The binder covered a mostly helical patch on the ribosomal protein S18 acetylase RimI from Wenxinia. Alanines, a leucine, a proline and a valine formed its nonpolar middle, with glutamates and arginines around the edge.

Target sequence: MTSAPRIRPATVADLPAIVRLNVESWRATYRPILPAAFFGARVEEMLAAKWARLPDPGFILLAGDGDRPDGFLAQARGRGTRGGLDLPQPFISAFHVRPDRKGRGIGRALFAALVRRLRDAGEDGVWLEVADGNPGARAAYAALGGTEIAPFDDAIDGHALAARRVIWRWRKKSAENAPGSLDLPPRKP

Starting design, a 67-residue minibinder: SFVFKDEAERDELVAKALEKLPELLASGLESYTFDFEGHTMEITVVANVLVIFDSDGKSLAAKKLKN

Modelled complex:
Amino acid sequence: MTSAPRIRPATVADLPAIVRLNVESWRATYRPILPAAFFGARVEEMLAAKWARLPDPGFILLAGDGDRPDGFLAQARGRGTRGGLDLPQPFISAFHVRPDRKGRGIGRALFAALVRRLRDAGEDGVWLEVADGNPGARAAYAALGGTEIAPFDDAIDGHALAARRVIWRWRKKSAENAPGSLDLPPRKP
Amino acid sequence: SFVFKDEAERDELVAKALEKLPELLASGLESYTFDFEGHTMEITVVANVLVIFDSDGKSLAAKKLKN
């Protein structure tokens, strides 16, 4: 008998909590990597700009209820092929579990809910970007079955940062109406 | 989409947006719009940060507010 984390779509009312969680996770991740100047107002400004609105197209999944969710996963669409790679269209733009809630299956539950939604929408994969200097996230993605590909040089607010992409692929389901992006339902058997 | 000519123009936009912040807060609305050099700009506040958008919804700048 397990108490699986409850996963739900975020609304506009959740955005302040998402910003706070992302700031907390970002600081924990990049403190050993980036200069101290990035850990004042700049990271709050960057992430508030990122989450000032719900993604459109796309969605955010939340784990947990109340003012302090346990984690979130944001899905957007990638803007074309990156670096000449044939990447799936669905892109994870953020995937964070609150540091004091790690190791409880929350990330796995968020990812499983995402994959279910993408499969039901007829998609065949998803990808994300991760800093080389974030071994915890890279290990977590590998445990979820992700494949690291395509190292590249990224930058955060002008500060260079080595990164790589992680990709997941699976067999497409039969075509069905995409959640939240299509108005026309498919016919079902 | 709006593009800044230089950092001074970005600073001017931020200053203008801060001048409009009391109107946003008094309105009770999620956002407030104003004109900047012939472009419609939109501001909102999230997690104590003022965020500024152009008319296409592109975020242009953000400023953490003093508590």

The binder met this surface with its β-sheet. Its V46 and A47 lay over target L15, P16 and V19, while V46, V49 and V51 together covered target A48, A49 and A52. On one flank, binder F53 rested against target A52 and R53, and binder E42 formed a salt bridge with that arginine. On the other, binder A62 touched target E45, and binder K64 made a salt bridge to target E44 and a backbone hydrogen bond to E45.

Every structure and outcome described here was computed rather than measured.

## Mutant 1: K66→P

With K66→P, predicted binding was much weaker. Binder K66 sat in the C-terminal loop without a lasting target contact, yet the mutant could not be docked reliably. Lost contacts do not explain this, though proline may have distorted the backbone near binder K64.

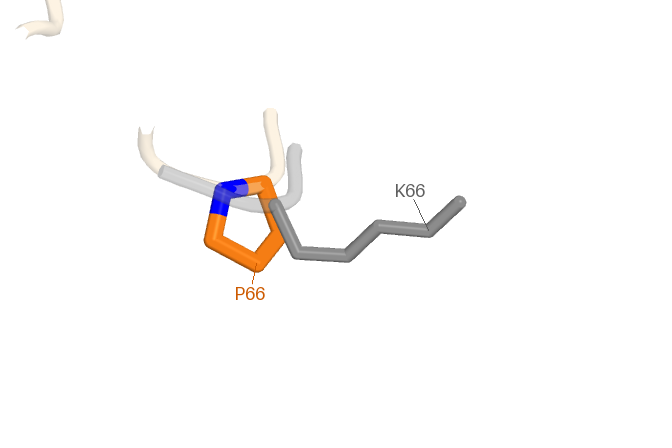
K66→P overlaid on the earlier pose, with the old side chain gray and the new one orange; target residues, blue in other close-ups, are too distant to appear. In every panel, a dashed line is a polar contact in that particular model; the text goes by what most predictions agree on, which may be fewer bonds.

## Mutant 2: E42→R/F53→W/S59→R

E42→R/F53→W/S59→R ranked far lower than the starting design, and its position on the target became uncertain. The charge reversal replaced the partner of target R53 with a side chain likely to repel it. However, the larger ring beside target A52 and the loop arginine near target A49 could also have contributed.

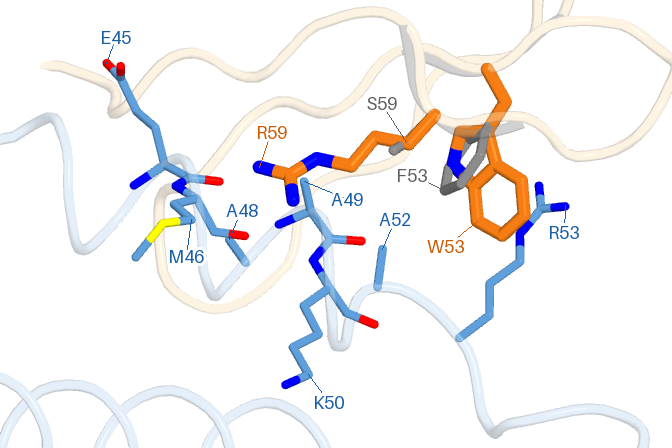
F53→W and S59→R overlaid on the earlier pose, near target A49, A52 and R53.

## Mutant 3: V46→A/F53→Y/S55→D

Computed binding went down sharply with V46→A/F53→Y/S55→D, and no dependable complex emerged. Binder V46, on strand 2, had reached target L15, P16, A48 and A52, a span alanine would probably underfill. Its effect cannot be separated from the new hydroxyl at binder position 53 or the acid at loop position 55, previously free of steady contact.

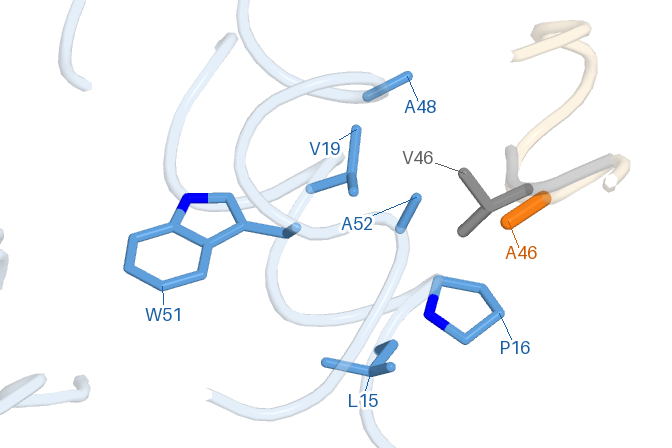
V46→A on the earlier pose, among target L15, P16, A48 and A52.

## Mutant 4: E42→L/A47→Q/K63→R

E42→L/A47→Q/K63→R was far less likely to bind, by the model, which could not place it with confidence. Leucine cannot form the salt bridge to target R53, and glutamine put a longer, polar group where alanine had met target P16 and V19. Either seems a likelier cause than the conservative change at binder K63, which had only grazed target E45.

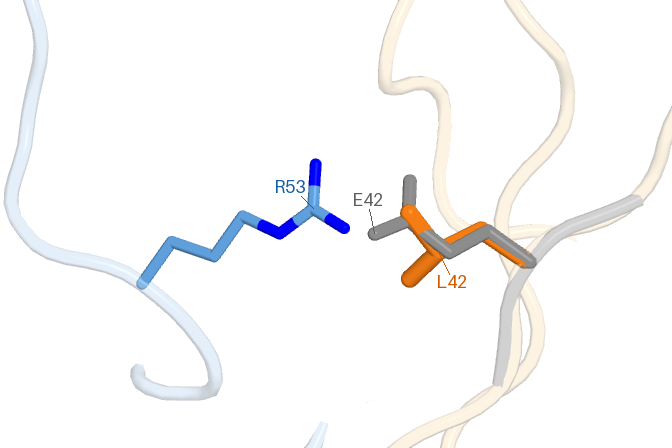
E42→L on the earlier pose, beside target R53.

## Mutant 5: A47→G/A62→Q/K64→M

A large predicted loss followed A47→G/A62→Q/K64→M, leaving the binding mode unresolved. Binder K64, on strand 4, had lain along target A41, E44 and E45, and methionine offers similar length without the charge that paired with E44. Glycine also removed the methyl facing target P16 and V19, and glutamine may have crowded target E45.

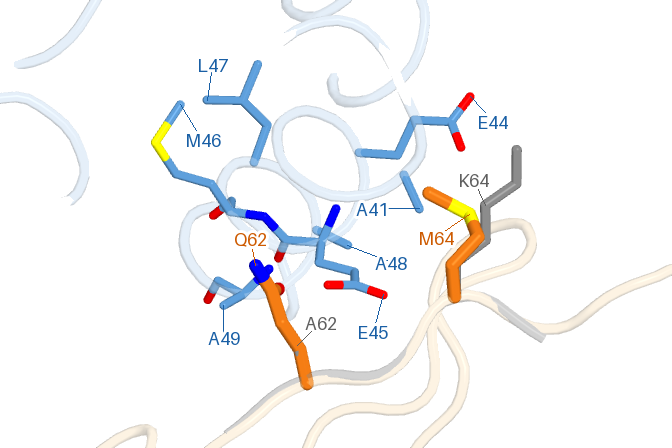
K64→M and A62→Q superposed on the earlier pose, with target A41, E44 and E45.

## Mutant 6: A47→M/F53→L/K63→E

A47→M/F53→L/K63→E ranked lower than the starting design. The methionine met target V19 and R20 instead of P16 and V19, the leucine kept target R53 but lost A52, and binder position 63 still only brushed target E45. Binder S59 gained contact with target A49, including a hydrogen bond to its backbone, while binder V46 lost target L15, P16 and A52. Perhaps the longer residue at position 47 lifted that end of the sheet.

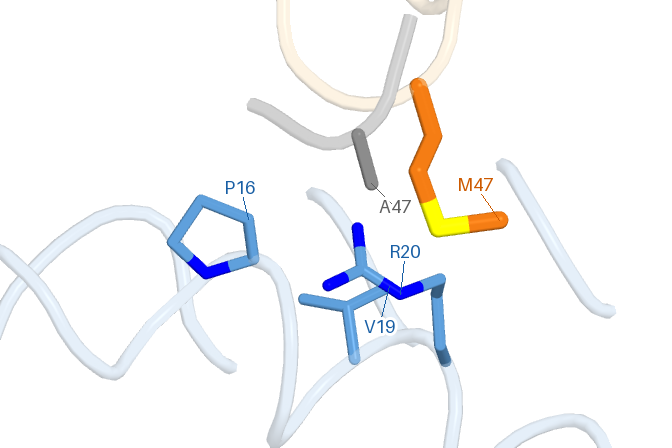
A47→M beside target P16, V19 and R20.

## Mutant 7: A47→I

On its own, A47→I made predicted binding much weaker. The binder no longer had a well-defined position. Target P16 and V19, which the alanine had touched, are nonpolar, so the difficulty was probably shape: a bulky, β-branched residue may suit neither that space nor the binder's short loop.

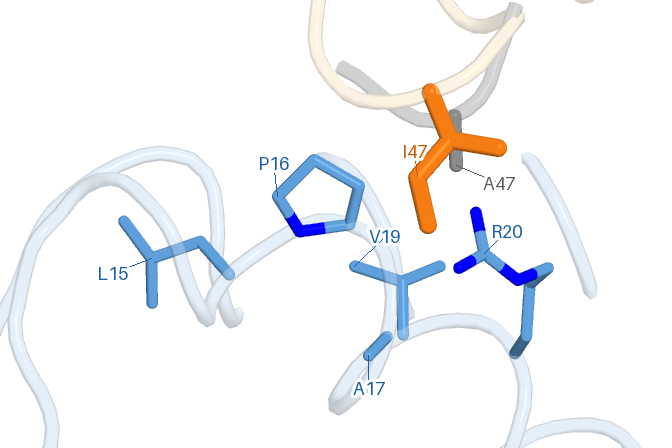
A47→I superposed on the earlier pose, near target P16, V19 and R20.

## Mutant 8: E37→K

E37→K ranked higher and became the working design. Neither residue at this binder loop position held a steady contact with the target, so the contacts do not explain the predicted gain. A longer-range effect of the charge reversal is possible.

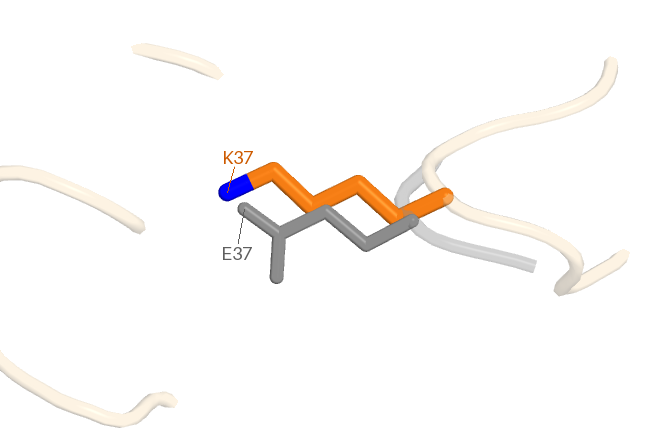
E37→K, with no target residue near enough to show.

## Mutant 9: L21→Y/F53→L/S59→P

Computed binding went up with L21→Y/F53→L/S59→P, and all three joined K37 in the working design. Proline settled against target A49, which serine had only skimmed, while leucine made lighter contact with target A52 and R53 than phenylalanine had. Binder position 21, in the helix, stayed off the interface.

Binder V46 lost target A52, and binder R10 came near the like-charged target R42, neither an obvious benefit. Proline may have stiffened the loop and given target A49 a nonpolar partner, but no substitution here was tested alone.

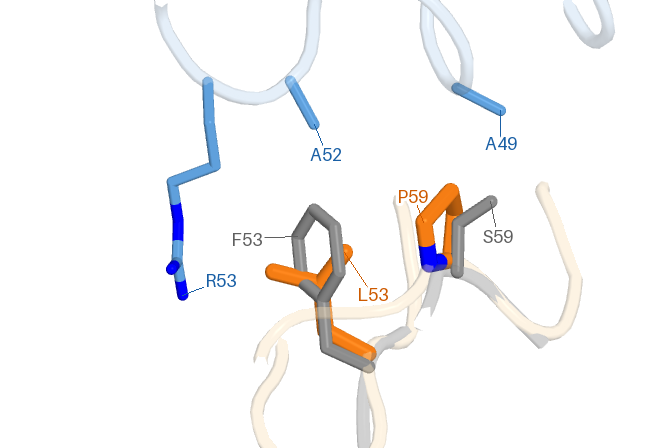
F53→L and S59→P with target A49, A52 and R53.

## Mutant 10: P59→F

P59→F ranked far lower than the new working design. Phenylalanine still lay against target A49, but binder V46 lost target P16, and binder R10 moved away from target R42. Nonpolar contact alone was apparently insufficient here, which suggests that proline's compactness or backbone constraint mattered.

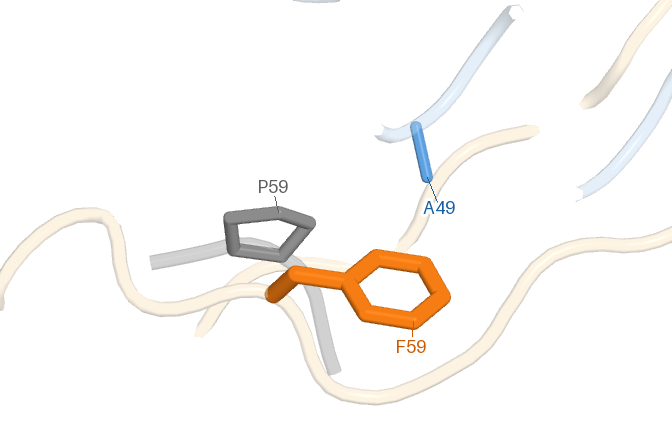
P59→F next to target A49.

## Mutant 11: E42→F

E42→F brought a large predicted loss, with no trustworthy placement of the binder. This single substitution on strand 2 removed the carboxylate paired with target R53. That argues for the salt bridge's importance, although the bulk of the ring may have added its own penalty.

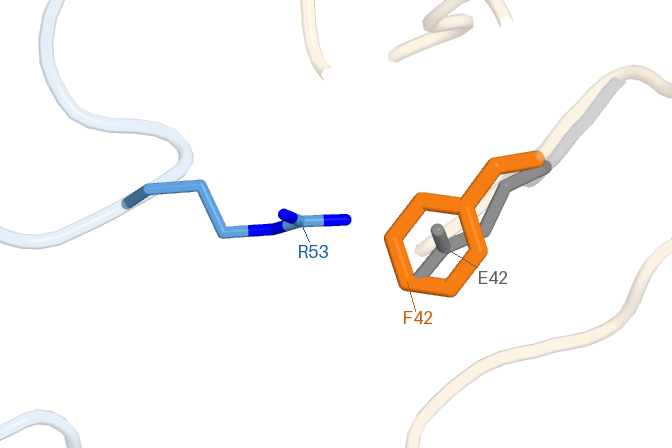
E42→F overlaid on the earlier pose, beside target R53.

## Mutant 12: E42→D/L53→Y/P59→N

Predicted binding was much weaker for E42→D/L53→Y/P59→N. Aspartate kept the salt bridge to target R53, tyrosine made fuller contact with target A52 and R53, and binder V46 regained target A52. Asparagine, though, scarcely reached target A49. Losing the proline is a plausible cause, but the contacts account poorly for so large a drop.

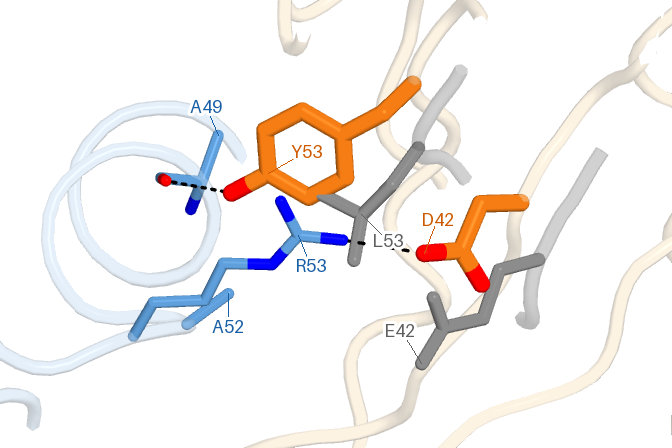
L53→Y and E42→D with target A49, A52 and R53.

## Mutant 13: L24→F

L24→F left computed binding essentially unchanged and was not carried forward. This position in the binder's helix had no persistent target contact with either side chain, consistent with the neutral result.

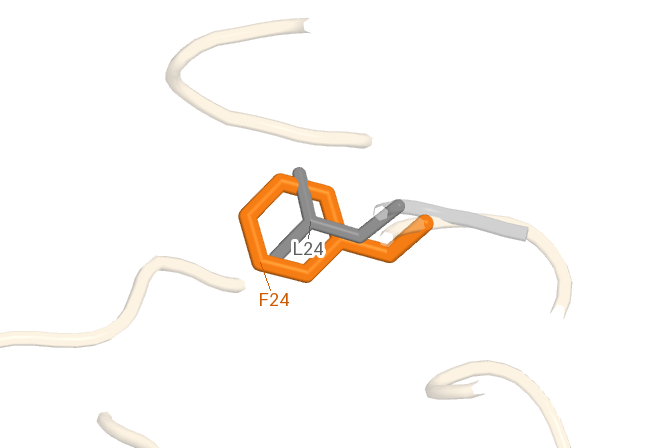
L24→F, with no target residue within drawing distance.

## Mutant 14: A47→R/K63→L/K64→R

By the model, A47→R/K63→L/K64→R was far less likely to bind than the working design, and its docking was uncertain. One arginine put a long, charged chain where alanine had met target V19, close to target R20. The other preserved the charge of binder K64, but perhaps not its fit against target E44 and E45. Binder K63 had been marginal to the interface, though none of the three can be singled out.

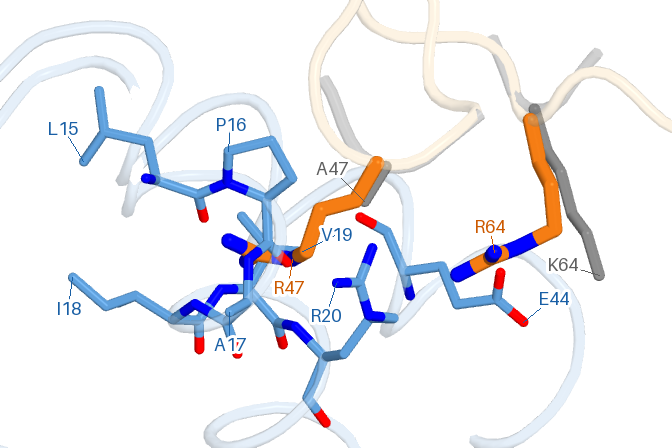
K64→R and A47→R on the earlier pose, with target P16, V19, R20 and E44.

## Mutant 15: E42→H/P59→K/A62→V

Computed binding fell steeply with E42→H/P59→K/A62→V, and no convincing complex was predicted. Histidine, being mostly neutral, would be a poor partner for target R53. Lysine also replaced the proline against target A49, and valine added bulk facing target E45, so the cause may have been shared.

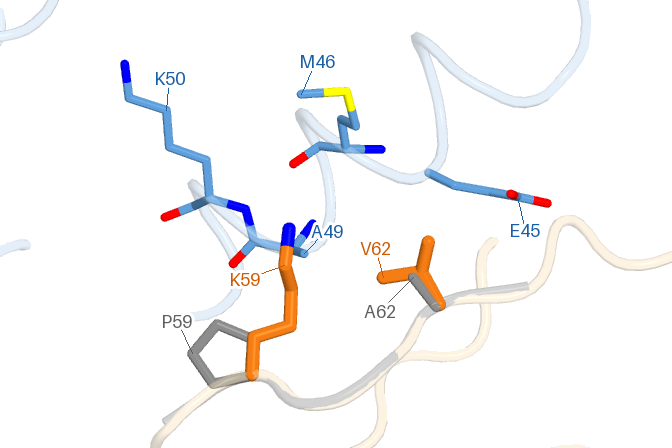
P59→K and A62→V superposed on the earlier pose, near target E45, A49 and K50.

## Mutant 16: V51→A

V51→A ranked far lower than the working design. From strand 3, the valine had spanned target A48, A49 and A52, whereas alanine reached only A49. Binder L53 gained contact with target A52, evidently without compensating. Because target alanines project so little, the binder probably has to supply the volume here.

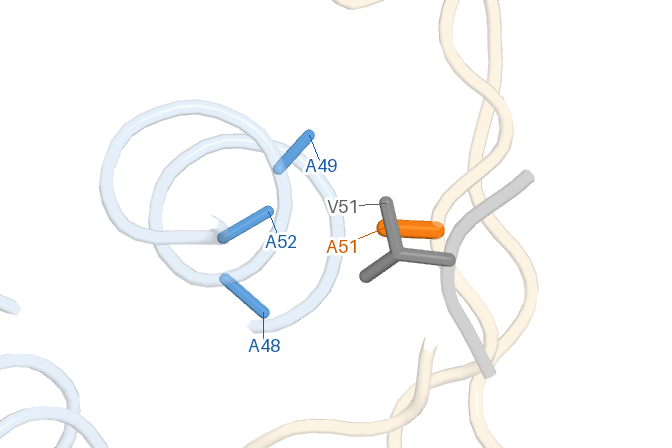
V51→A facing target A48, A49 and A52.

## The final design and what the target favors

The best design was mutant 9, which carried L21→Y/E37→K/F53→L/S59→P and ranked far higher than the start.

Final sequence: SFVFKDEAERDELVAKALEKYPELLASGLESYTFDFKGHTMEITVVANVLVILDSDGKPLAAKKLKN

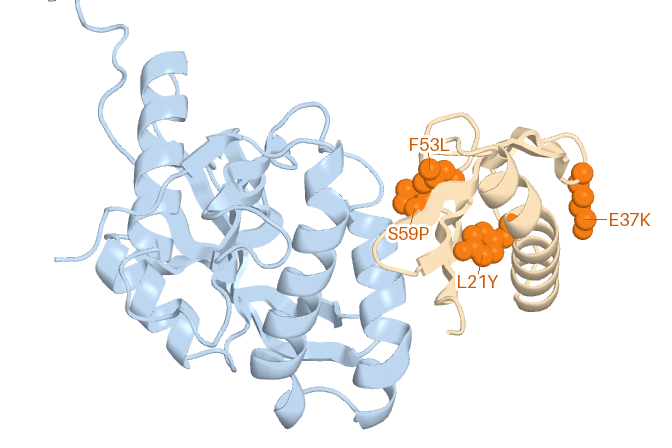
The final complex, with the target pale blue, the binder pale orange and the side chains that differ from the start as orange spheres.

The predictions favor a sheet of modest nonpolar side chains over this patch: binder V46 against target L15, P16 and A48, binder V49 against target E44, E45 and A48, and binder V51 across the target's alanines. Of these valines, only V51 was tested alone. At the edges, they favor a small alanine at binder position 47, facing target V19, and proline at position 59, facing target A49.

They also favor complementary charges on both flanks, with binder E42 paired to target R53 and binder K64 to target E44. The evidence for K64 and its small neighbor A62 came only from combined substitutions. Away from the interface, lysine was preferred to glutamate at binder position 37.

The binder changes to avoid, by these predictions, are shrinking V51, enlarging A47, removing the acid at position 42, exchanging P59 for a large aromatic residue and putting proline at position 66.